User: An arginine ends the target chain and forms part of the site this antibody Fv faces. The target is a bacterial alpha-D-phosphohexomutase C-terminal domain-containing protein, possibly just one domain of it.

Target: MLLRRIEEEYGPKGNVTKIDGLSVSFDDWRFNLRKSNTEPVIRLNVESRHNDALMRQKTEELLAKIVR

Starting Fv: VH: EVQLQQSGPELVKPGASVKISCKASGYTFTDSNMNWVKQSPEKSLEWIGEMYIKKLLITYNQNFKAKATLTVDQSSSTAYMQLKSLTSEDSAVYYCARRSIELGNGIILKIDVWGTGTTVTVSS VL: DIQMTQSPASLSASVGATVTITCRTSENIDNDLAWYQQRQGKSPQLLVYAASSLADGVPSRFSGSGSGTQYSLKINSLQSEDVARYYCQHTYDYPYTFGGGTQLEIK

Predicted starting complex, target first:
């Protein structure tokens, strides 16, 4: 459900792949959200094209959606 | 020690309202979600809703949306649930239950602490 | 709503036995499953979260397993203090739902 909820919000705005959880790519940033197979944890990776402020902003935004 | 202390038993008449309190201690109140659960002999355990306290975002079970209202008072670390238009079908034990949010090497979510329970009895 | 079918509804076993309680779900819940113990007159207590992770302070004789639509709680070396009602619950999608419960007794 978490991955579906996040995909419904972010997927239409970007390019979705689901090889390892949910990955969504945008022009200048991307994220991967997945559940670990070996630990009871949710993993989030956020990357940007040479824009650390954008990366941090999107990380905080996604964290709030994950814990909601 | 993490504790959720609920208000005492309520004996009420049909059509009345009650407001159940759930006082949290032993952790940072805004670092969690608060759930409410009904326990009755006929339907066992039913989830009523959840509040993400840091953002004051509420999700209700559709079956309880007309019955229950969730609020919090952050200054007293207390969650509340009001039940309105009470009938005999609302007689039950009601629990608050914390969903902890652990951040570290990954994100861990679990409903790990339950309140002491509040018995509501609606007289016929 | 995701239906949680818990079985058996009740069981009786001797001290020292191994028992297994099952929880079947109407759709994949991706290991977003918890097990709770509720002793008579007490609040529920978390035993297992994320299908197989043991909660802090829970004896290692309890274990959870399963995936997809089938999950199990196993109690090894049953003790007299394990007399309780056991519930499964998912947090995969709203509304969260519980199994009907399993009453465990010592015979």
């Amino acid at each position: 459900m978490l991955l579906r909820r996040i995909e419904e919000e972010y997927g239409p705005k970007g390019n979705v792949t689901k090889i390892d959880g949910l990955s969504v790519s945008f022009d200048d940033w991307r994220f991967n959200l997945r559940k670990s197979n070996t630990e009871p944890v949710i993993r989030l990776n956020v990357e940007s094209r040479h824009n650390d402020a954008l990366m941090r902003q999107k990380t905080e935004e996604l964290l709030a959606k994950i814990v909601r | 020690e993490v504790q959720l202390q609920q208000s005492g038993p309520e004996l009420v008449k049909p059509g009345a309202s009650v407001k159940i309190s759930c006082k949290a201690s032993g952790y940072t109140f805004t670092d969690s979600n608060m759930n409410w659960v009904k326990q009755s002999p006929e339907k066992s355990l039913e989830w009523i809703g959840e509040m993400y306290i840091k953002k004051l975002l509420i999700t209700y079970n559709q079956n309880f949306k007309a019955k229950a209202t969730l609020t919090v008072d952050q200054s007293s670390s207390t969650a509340y649930m009001q039940l309105k238009s009470l009938t005999s079908e609302d007689s039950a034990v009601y629990y608050c239950a914390r969903r902890s949010i652990e951040l570290g090497n990954g994100i861990i979510l679990k409903i790990d602490v339950w309140g002491t329970g509040t018995t509501v009895t609606v007289s016929s | 709503d995701i239906q949680m079918t818990q079985s058996p509804a009740s069981l009786s076993a001797s001290v020292g036995a191994t028992v297994t309680i099952t929880c079947r779900t109407s759709e994949n819940i991706d290991n977003d499953l918890a097990w709770y113990q509720q002793r008579q007159g007490k609040s529920p207590q978390l035993l297992v979260y994320a299908a197989s992770s043991l909660a802090d302070g829970v004896p290692s004789r309890f274990s959870g397993s399963g995936s997809g639509t089938q999950y199990s709680l196993k109690i090894n070396s049953l003790q007299s203090e394990d007399v309780a009602r056991y519930y499964c619950q998912h947090t995969y999608d709203y509304p969260y739902t519980f199994g009907g419960g399993t009453q465990l007794e010592i015979k």

What does the interface look like?

Expert: Heavy-chain loops cover target V67 and R68 and pair with the strand at I42, while the light chain meets M1, R4, K35 and P40. Numbering is sequential along each chain. All structures here are predicted, and every binding outcome is computed from them rather than measured.

User: Heavy-chain Y52 rests against target V67 and R68, and light-chain A50 against P40. Were the binder to carry heavy-chain Y52G/light-chain A50L, how would it fare?

Expert: Likely worse than the parent sequence, the best design so far, which stays. No reliable pose emerges. Lost aromatic packing or crowding at P40 could be responsible.

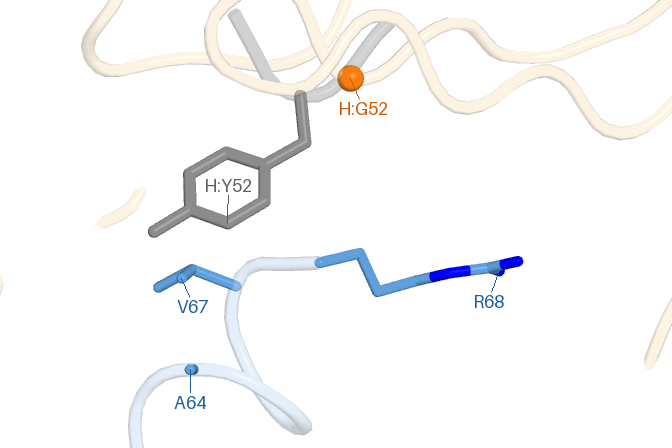
Heavy-chain Y52G beside target A64, V67 and R68, with the old side chain gray, the new orange and target residues blue. These views use one predicted model apiece and draw its polar contacts as dashes; the discussion ignores those that don't recur across predictions.

User: Light-chain Y49 also touches target P40. Does heavy-chain Y52D/light-chain Y49S tend to improve or spoil binding?

Expert: It is predicted to spoil it badly, and the pose is uncertain. Removing two rings plausibly costs packing, though neither substitution is isolated.

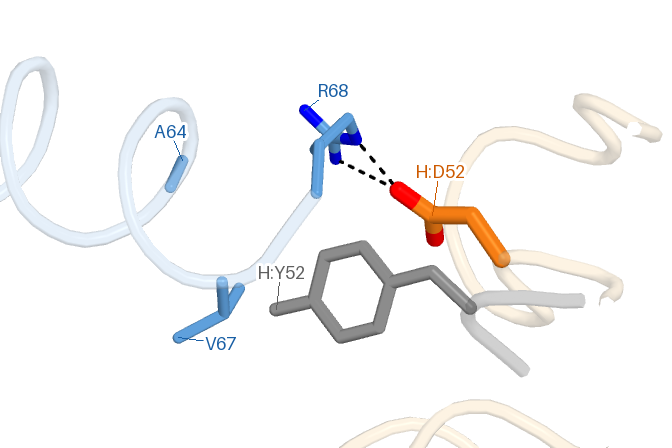
Heavy-chain Y52D beside target A64, V67 and R68.

User: Heavy-chain R99 hydrogen-bonds to target V67's backbone. Would R99F be a stronger or weaker candidate?

Expert: Far weaker, by prediction, with no dependable pose. Phenylalanine offers neither a side-chain hydrogen bond nor positive charge, which may matter near the target's C-terminus.

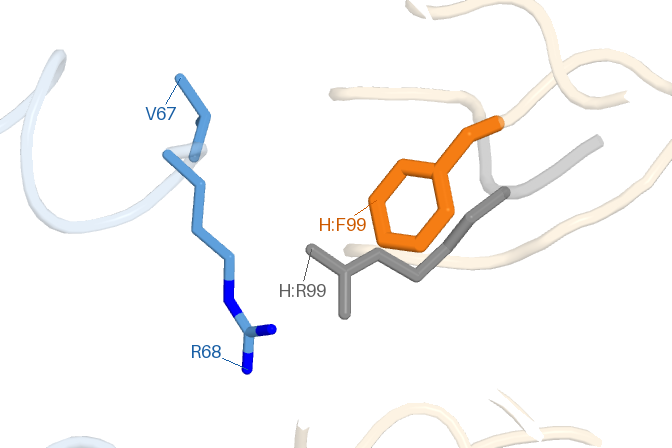
Heavy-chain R99F beside target V67 and R68.

User: Heavy-chain L57 lies against target R68. Is binding better after L57E, or not?

Expert: Not better; predicted binding is about unchanged, so leucine stays. Glutamate keeps the packing and adds a salt bridge to R68, whose benefit may be offset by the cost of shedding water.

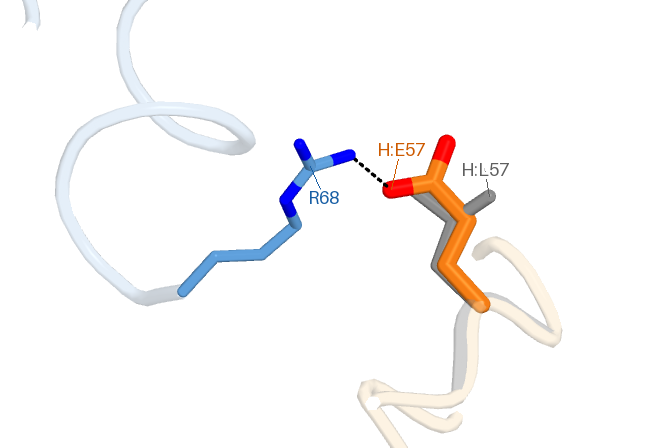
Heavy-chain L57E beside target R68, with the old binder laid onto the new pose.

User: Heavy-chain I108 contacts target V41. How would a binder carrying I108R fare?

Expert: Likely far better, and it becomes the parent sequence. Arginine lies against both P40 and V41. Its long stem probably covers more of this loop while its charged tip stays hydrated.

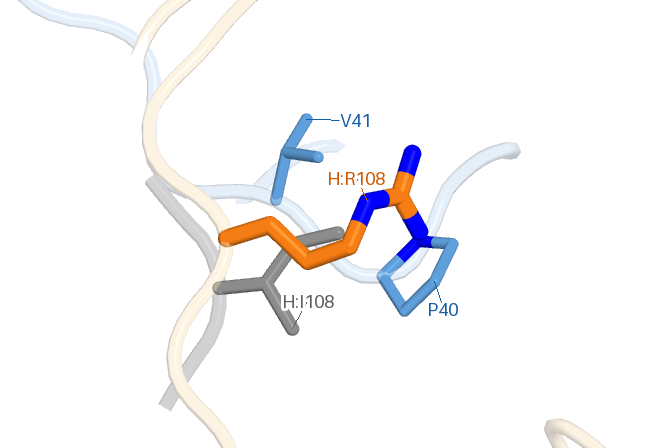
Heavy-chain I108R beside target P40 and V41.

User: Heavy-chain N33 hydrogen-bonds to target V67's backbone, and heavy-chain G106 grazes target V41, I42 and R43. Does N33I/G106Y improve or spoil binding?

Expert: It is expected to spoil it severely. No convincing pose forms, so this round cannot separate a lost hydrogen bond from crowding against the strand.

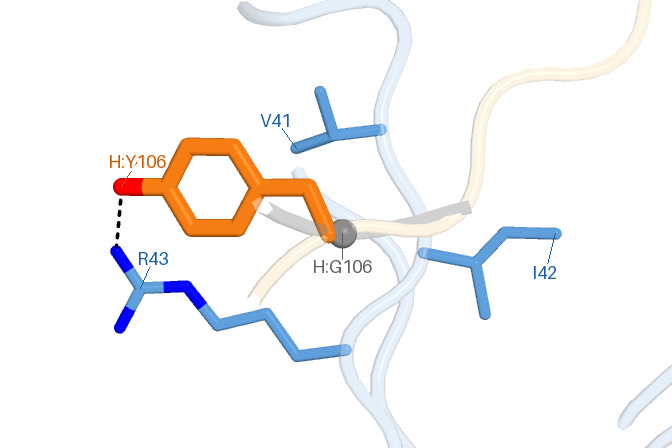
Heavy-chain G106Y beside target V41, I42 and R43.

User: Light-chain Y94 contacts target R68 and hydrogen-bonds to its backbone. Would Y94W be stronger or weaker?

Expert: Stronger, the predictions suggest, and it joins the parent sequence. Tryptophan gives up that bond but spans target R5 and R68, probably thanks to its broader ring. Target M1 trades contacts with light-chain Y92 and D93 for hydrogen bonds with light-chain D32 and T91, while heavy-chain L109 gains contact with target V67.

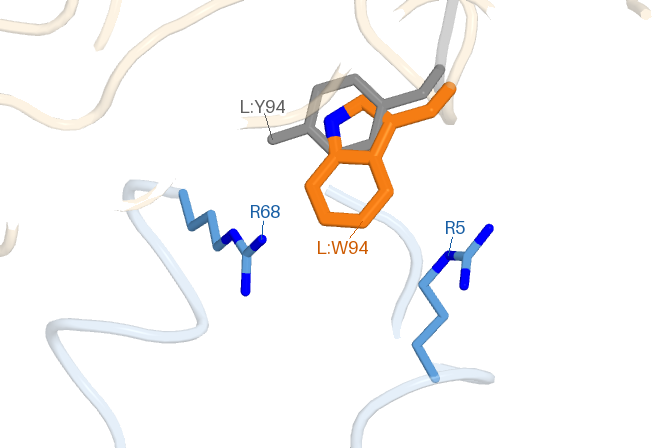
Light-chain Y94W beside target R5 and R68.

User: Heavy-chain R99 now only brushes target V67 and R68. Is binding better after R99W?

Expert: No, it is predicted to be far worse. Tryptophan hydrogen-bonds to V67's backbone and R68 gains other partners, but light-chain T91 loses its bond to target M1. As with phenylalanine, a bulky neutral ring seems unsuitable here.

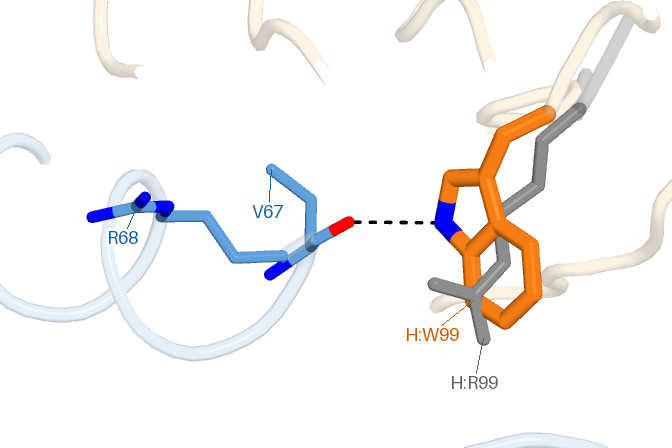
Heavy-chain R99W beside target V67 and R68.

User: Light-chain Y92 grazes target M1 and L2, while light-chain D93 touches L2 and forms a salt bridge with target R5. How would Y92K/D93G fare?

Expert: Likely worse than the parent sequence. Lysine rests against M1, but glycine scarcely reaches it. The salt bridge disappears, along with M1's bonds to light-chain D32 and T91, and either loss could contribute.

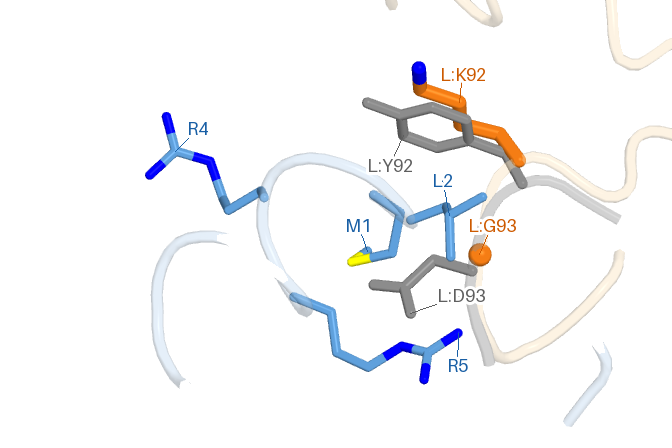
Light-chain Y92K/D93G beside target M1, L2, R4 and R5.

User: Light-chain S53 sits against target P40. Does S53G improve or spoil binding?

Expert: It seems to do neither in the predictions, so serine stays. Glycine hardly reaches P40, and heavy-chain R108 also loses its contact there, suggesting that neither contact is essential.

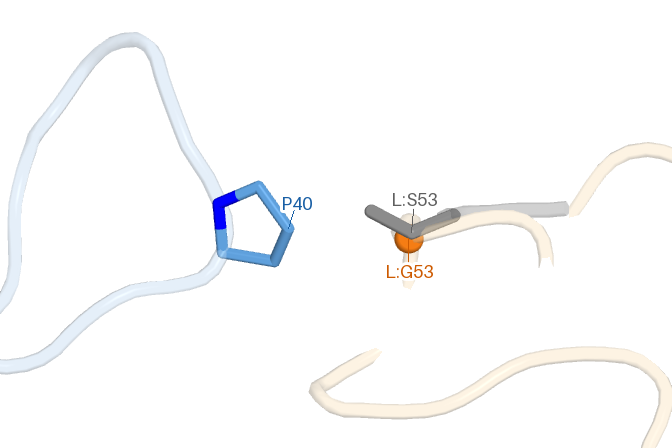
Light-chain S53G beside target P40.

User: Heavy-chain I107 pairs backbones with target I42 and nestles among I42, L63 and I66. Light-chain W94 covers target R5 and R68. Would heavy-chain I107M/light-chain W94D be stronger or weaker?

Expert: Far weaker, as modelled. Methionine keeps isoleucine's contacts, whereas aspartate makes no lasting contact. That points toward the lost tryptophan, although methionine may share the blame.

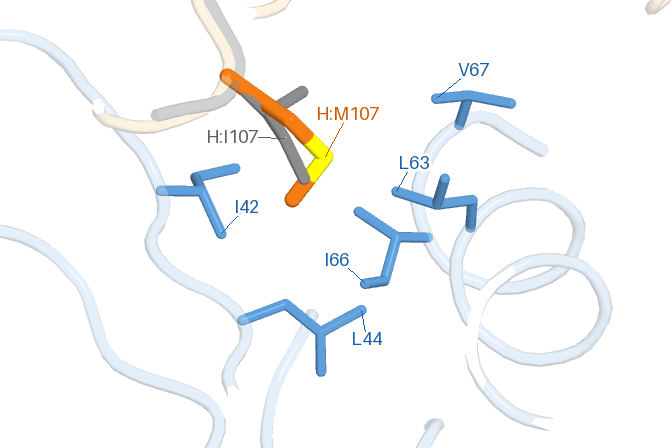
Heavy-chain I107M beside target I42, L44, L63, I66 and V67.

User: Heavy-chain R99 still just brushes target V67 and R68, and heavy-chain G104 has no consistent contact. Is binding better after R99K/G104S?

Expert: Predicted to be better, yes, and both enter the parent sequence. Lysine hydrogen-bonds to the backbones of V67 and R68, while serine finds no steady partner. Heavy-chain N105 gains a bond to target E39 and loses its backbone bond to R43. Lysine's compact charged tip may suit the chain end, but serine could help by shaping the loop.

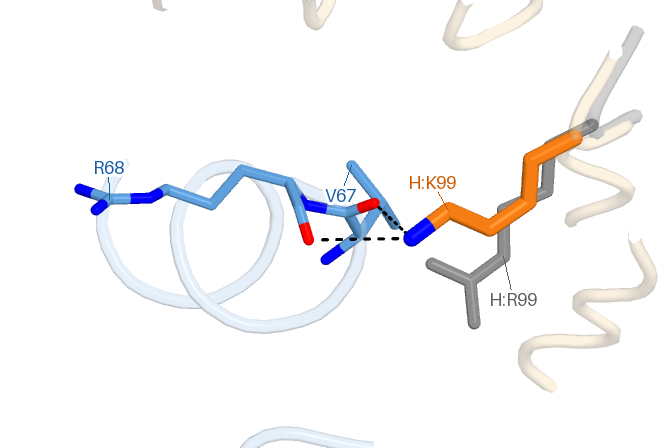
Heavy-chain R99K beside target V67 and R68.

User: Heavy-chain G106 skims target V41, I42 and R43. Were the binder to carry G106P, how would it fare?

Expert: Likely far worse. Proline presses against V41 and R43, but heavy-chain N105 exchanges its bonds to target E39 and R43 for one to L44's backbone. With the earlier tyrosine round, this suggests the loop needs glycine's small size or flexibility.

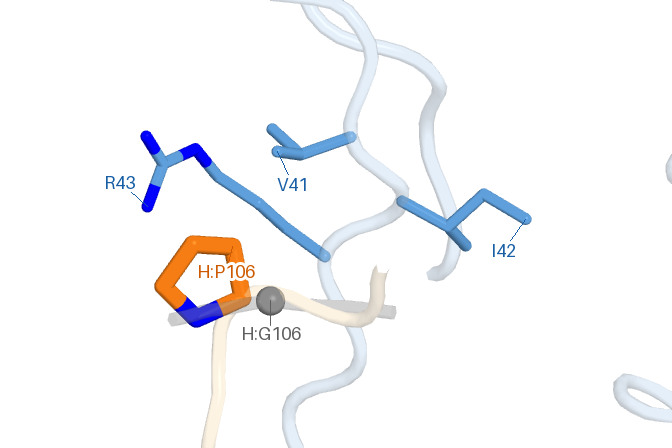
Heavy-chain G106P beside target V41, I42 and R43.

User: Heavy-chain I107 sits among target I42, L63 and I66, and light-chain S53 against P40. Does heavy-chain I107E/light-chain S53L improve or spoil binding?

Expert: It is predicted to spoil it greatly, leaving no trustworthy pose. Placing charge in a hydrophobic patch is the likelier cause, though leucine's effect is not separated.

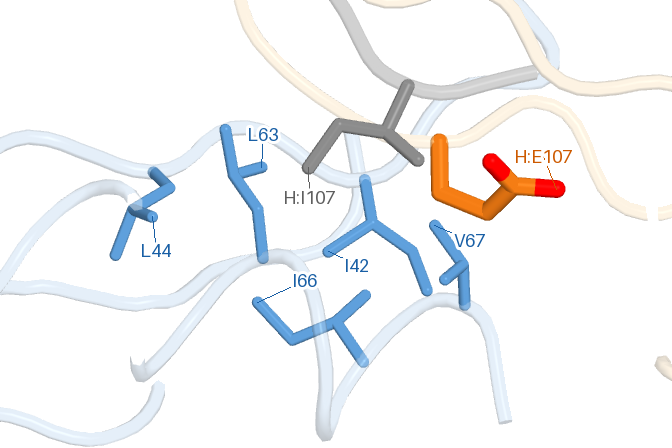
Heavy-chain I107E beside target I42, L44, L63, I66 and V67.

User: At that same contact with target P40, would light-chain S53H be stronger or weaker?

Expert: Neither; it is modelled as equivalent, and serine stays. Histidine keeps the P40 contact, while target E39 swaps its bond with heavy-chain N105 for a salt bridge with heavy-chain R108. The position appears fairly tolerant.

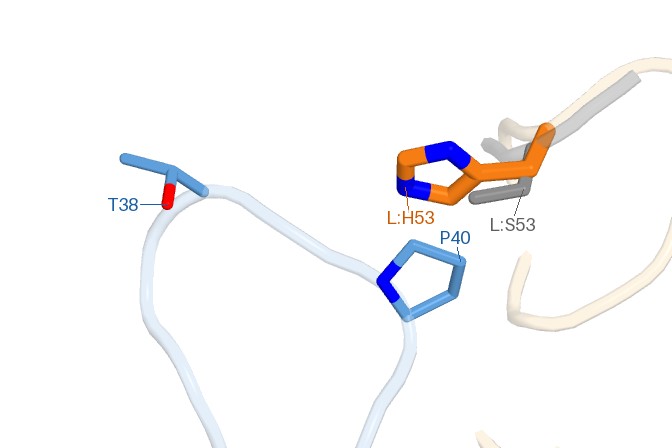
Light-chain S53H beside target T38 and P40.

User: Heavy-chain I58 has no lasting target contact, and light-chain Y96 just reaches target R68. Is binding better after heavy-chain I58T/light-chain Y96N?

Expert: Not better; predicted binding is about the same, and neither is kept. Threonine's backbone hydrogen-bonds to R68, which also gains heavy-chain E50 and T59 as partners. Asparagine makes no steady contact, and light-chain E27 loses its salt bridge to target R4. Gains and losses may cancel.

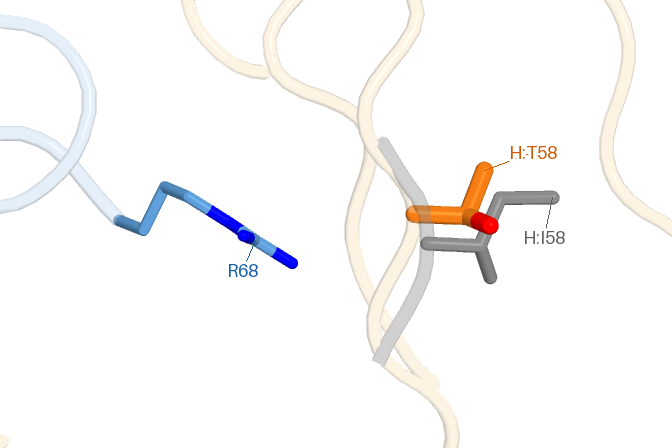
Heavy-chain I58T beside target R68.

User: Which design is best overall?

Expert: The one carrying heavy-chain R99K/G104S/I108R and light-chain Y94W. It is predicted to bind far better than the start, with a confidently modelled interface.

Final Fv: VH: EVQLQQSGPELVKPGASVKISCKASGYTFTDSNMNWVKQSPEKSLEWIGEMYIKKLLITYNQNFKAKATLTVDQSSSTAYMQLKSLTSEDSAVYYCARKSIELSNGIRLKIDVWGTGTTVTVSS VL: DIQMTQSPASLSASVGATVTITCRTSENIDNDLAWYQQRQGKSPQLLVYAASSLADGVPSRFSGSGSGTQYSLKINSLQSEDVARYYCQHTYDWPYTFGGGTQLEIK

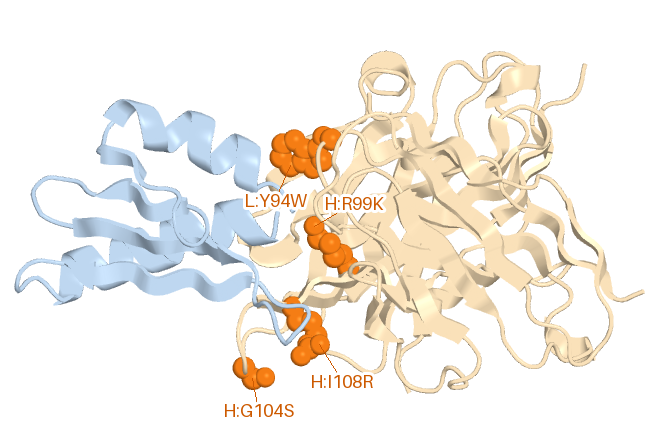
The final complex, with the target pale blue, the binder pale orange and side chains that differ from the start as orange spheres.

User: What does this target want from a binder?

Expert: Around target V67 and R68, the predictions favor a flexible positive side chain at heavy-chain 99, best seen as lysine alongside S104, and aromatic packing from light-chain W94 and probably heavy-chain Y52.

Along the target strand, they favor glycine at heavy-chain 106, a hydrophobic residue at 107 facing target I42, L63 and I66, and arginine at heavy-chain 108 over target P40 and V41. The best design also pairs light-chain D30 and D32 with target K35, and light-chain E27 and D93 with the target's R4 and R5 patch.

They disfavor aromatic rings at heavy-chain 99 and proline at 106. Paired substitutions also caution, less certainly, against charge at heavy-chain 107 and against removing heavy-chain N33 or light-chain Y49 or D93. Heavy-chain 57 and light-chain 53 allow some variation, and added contacts alone do not guarantee better predicted binding.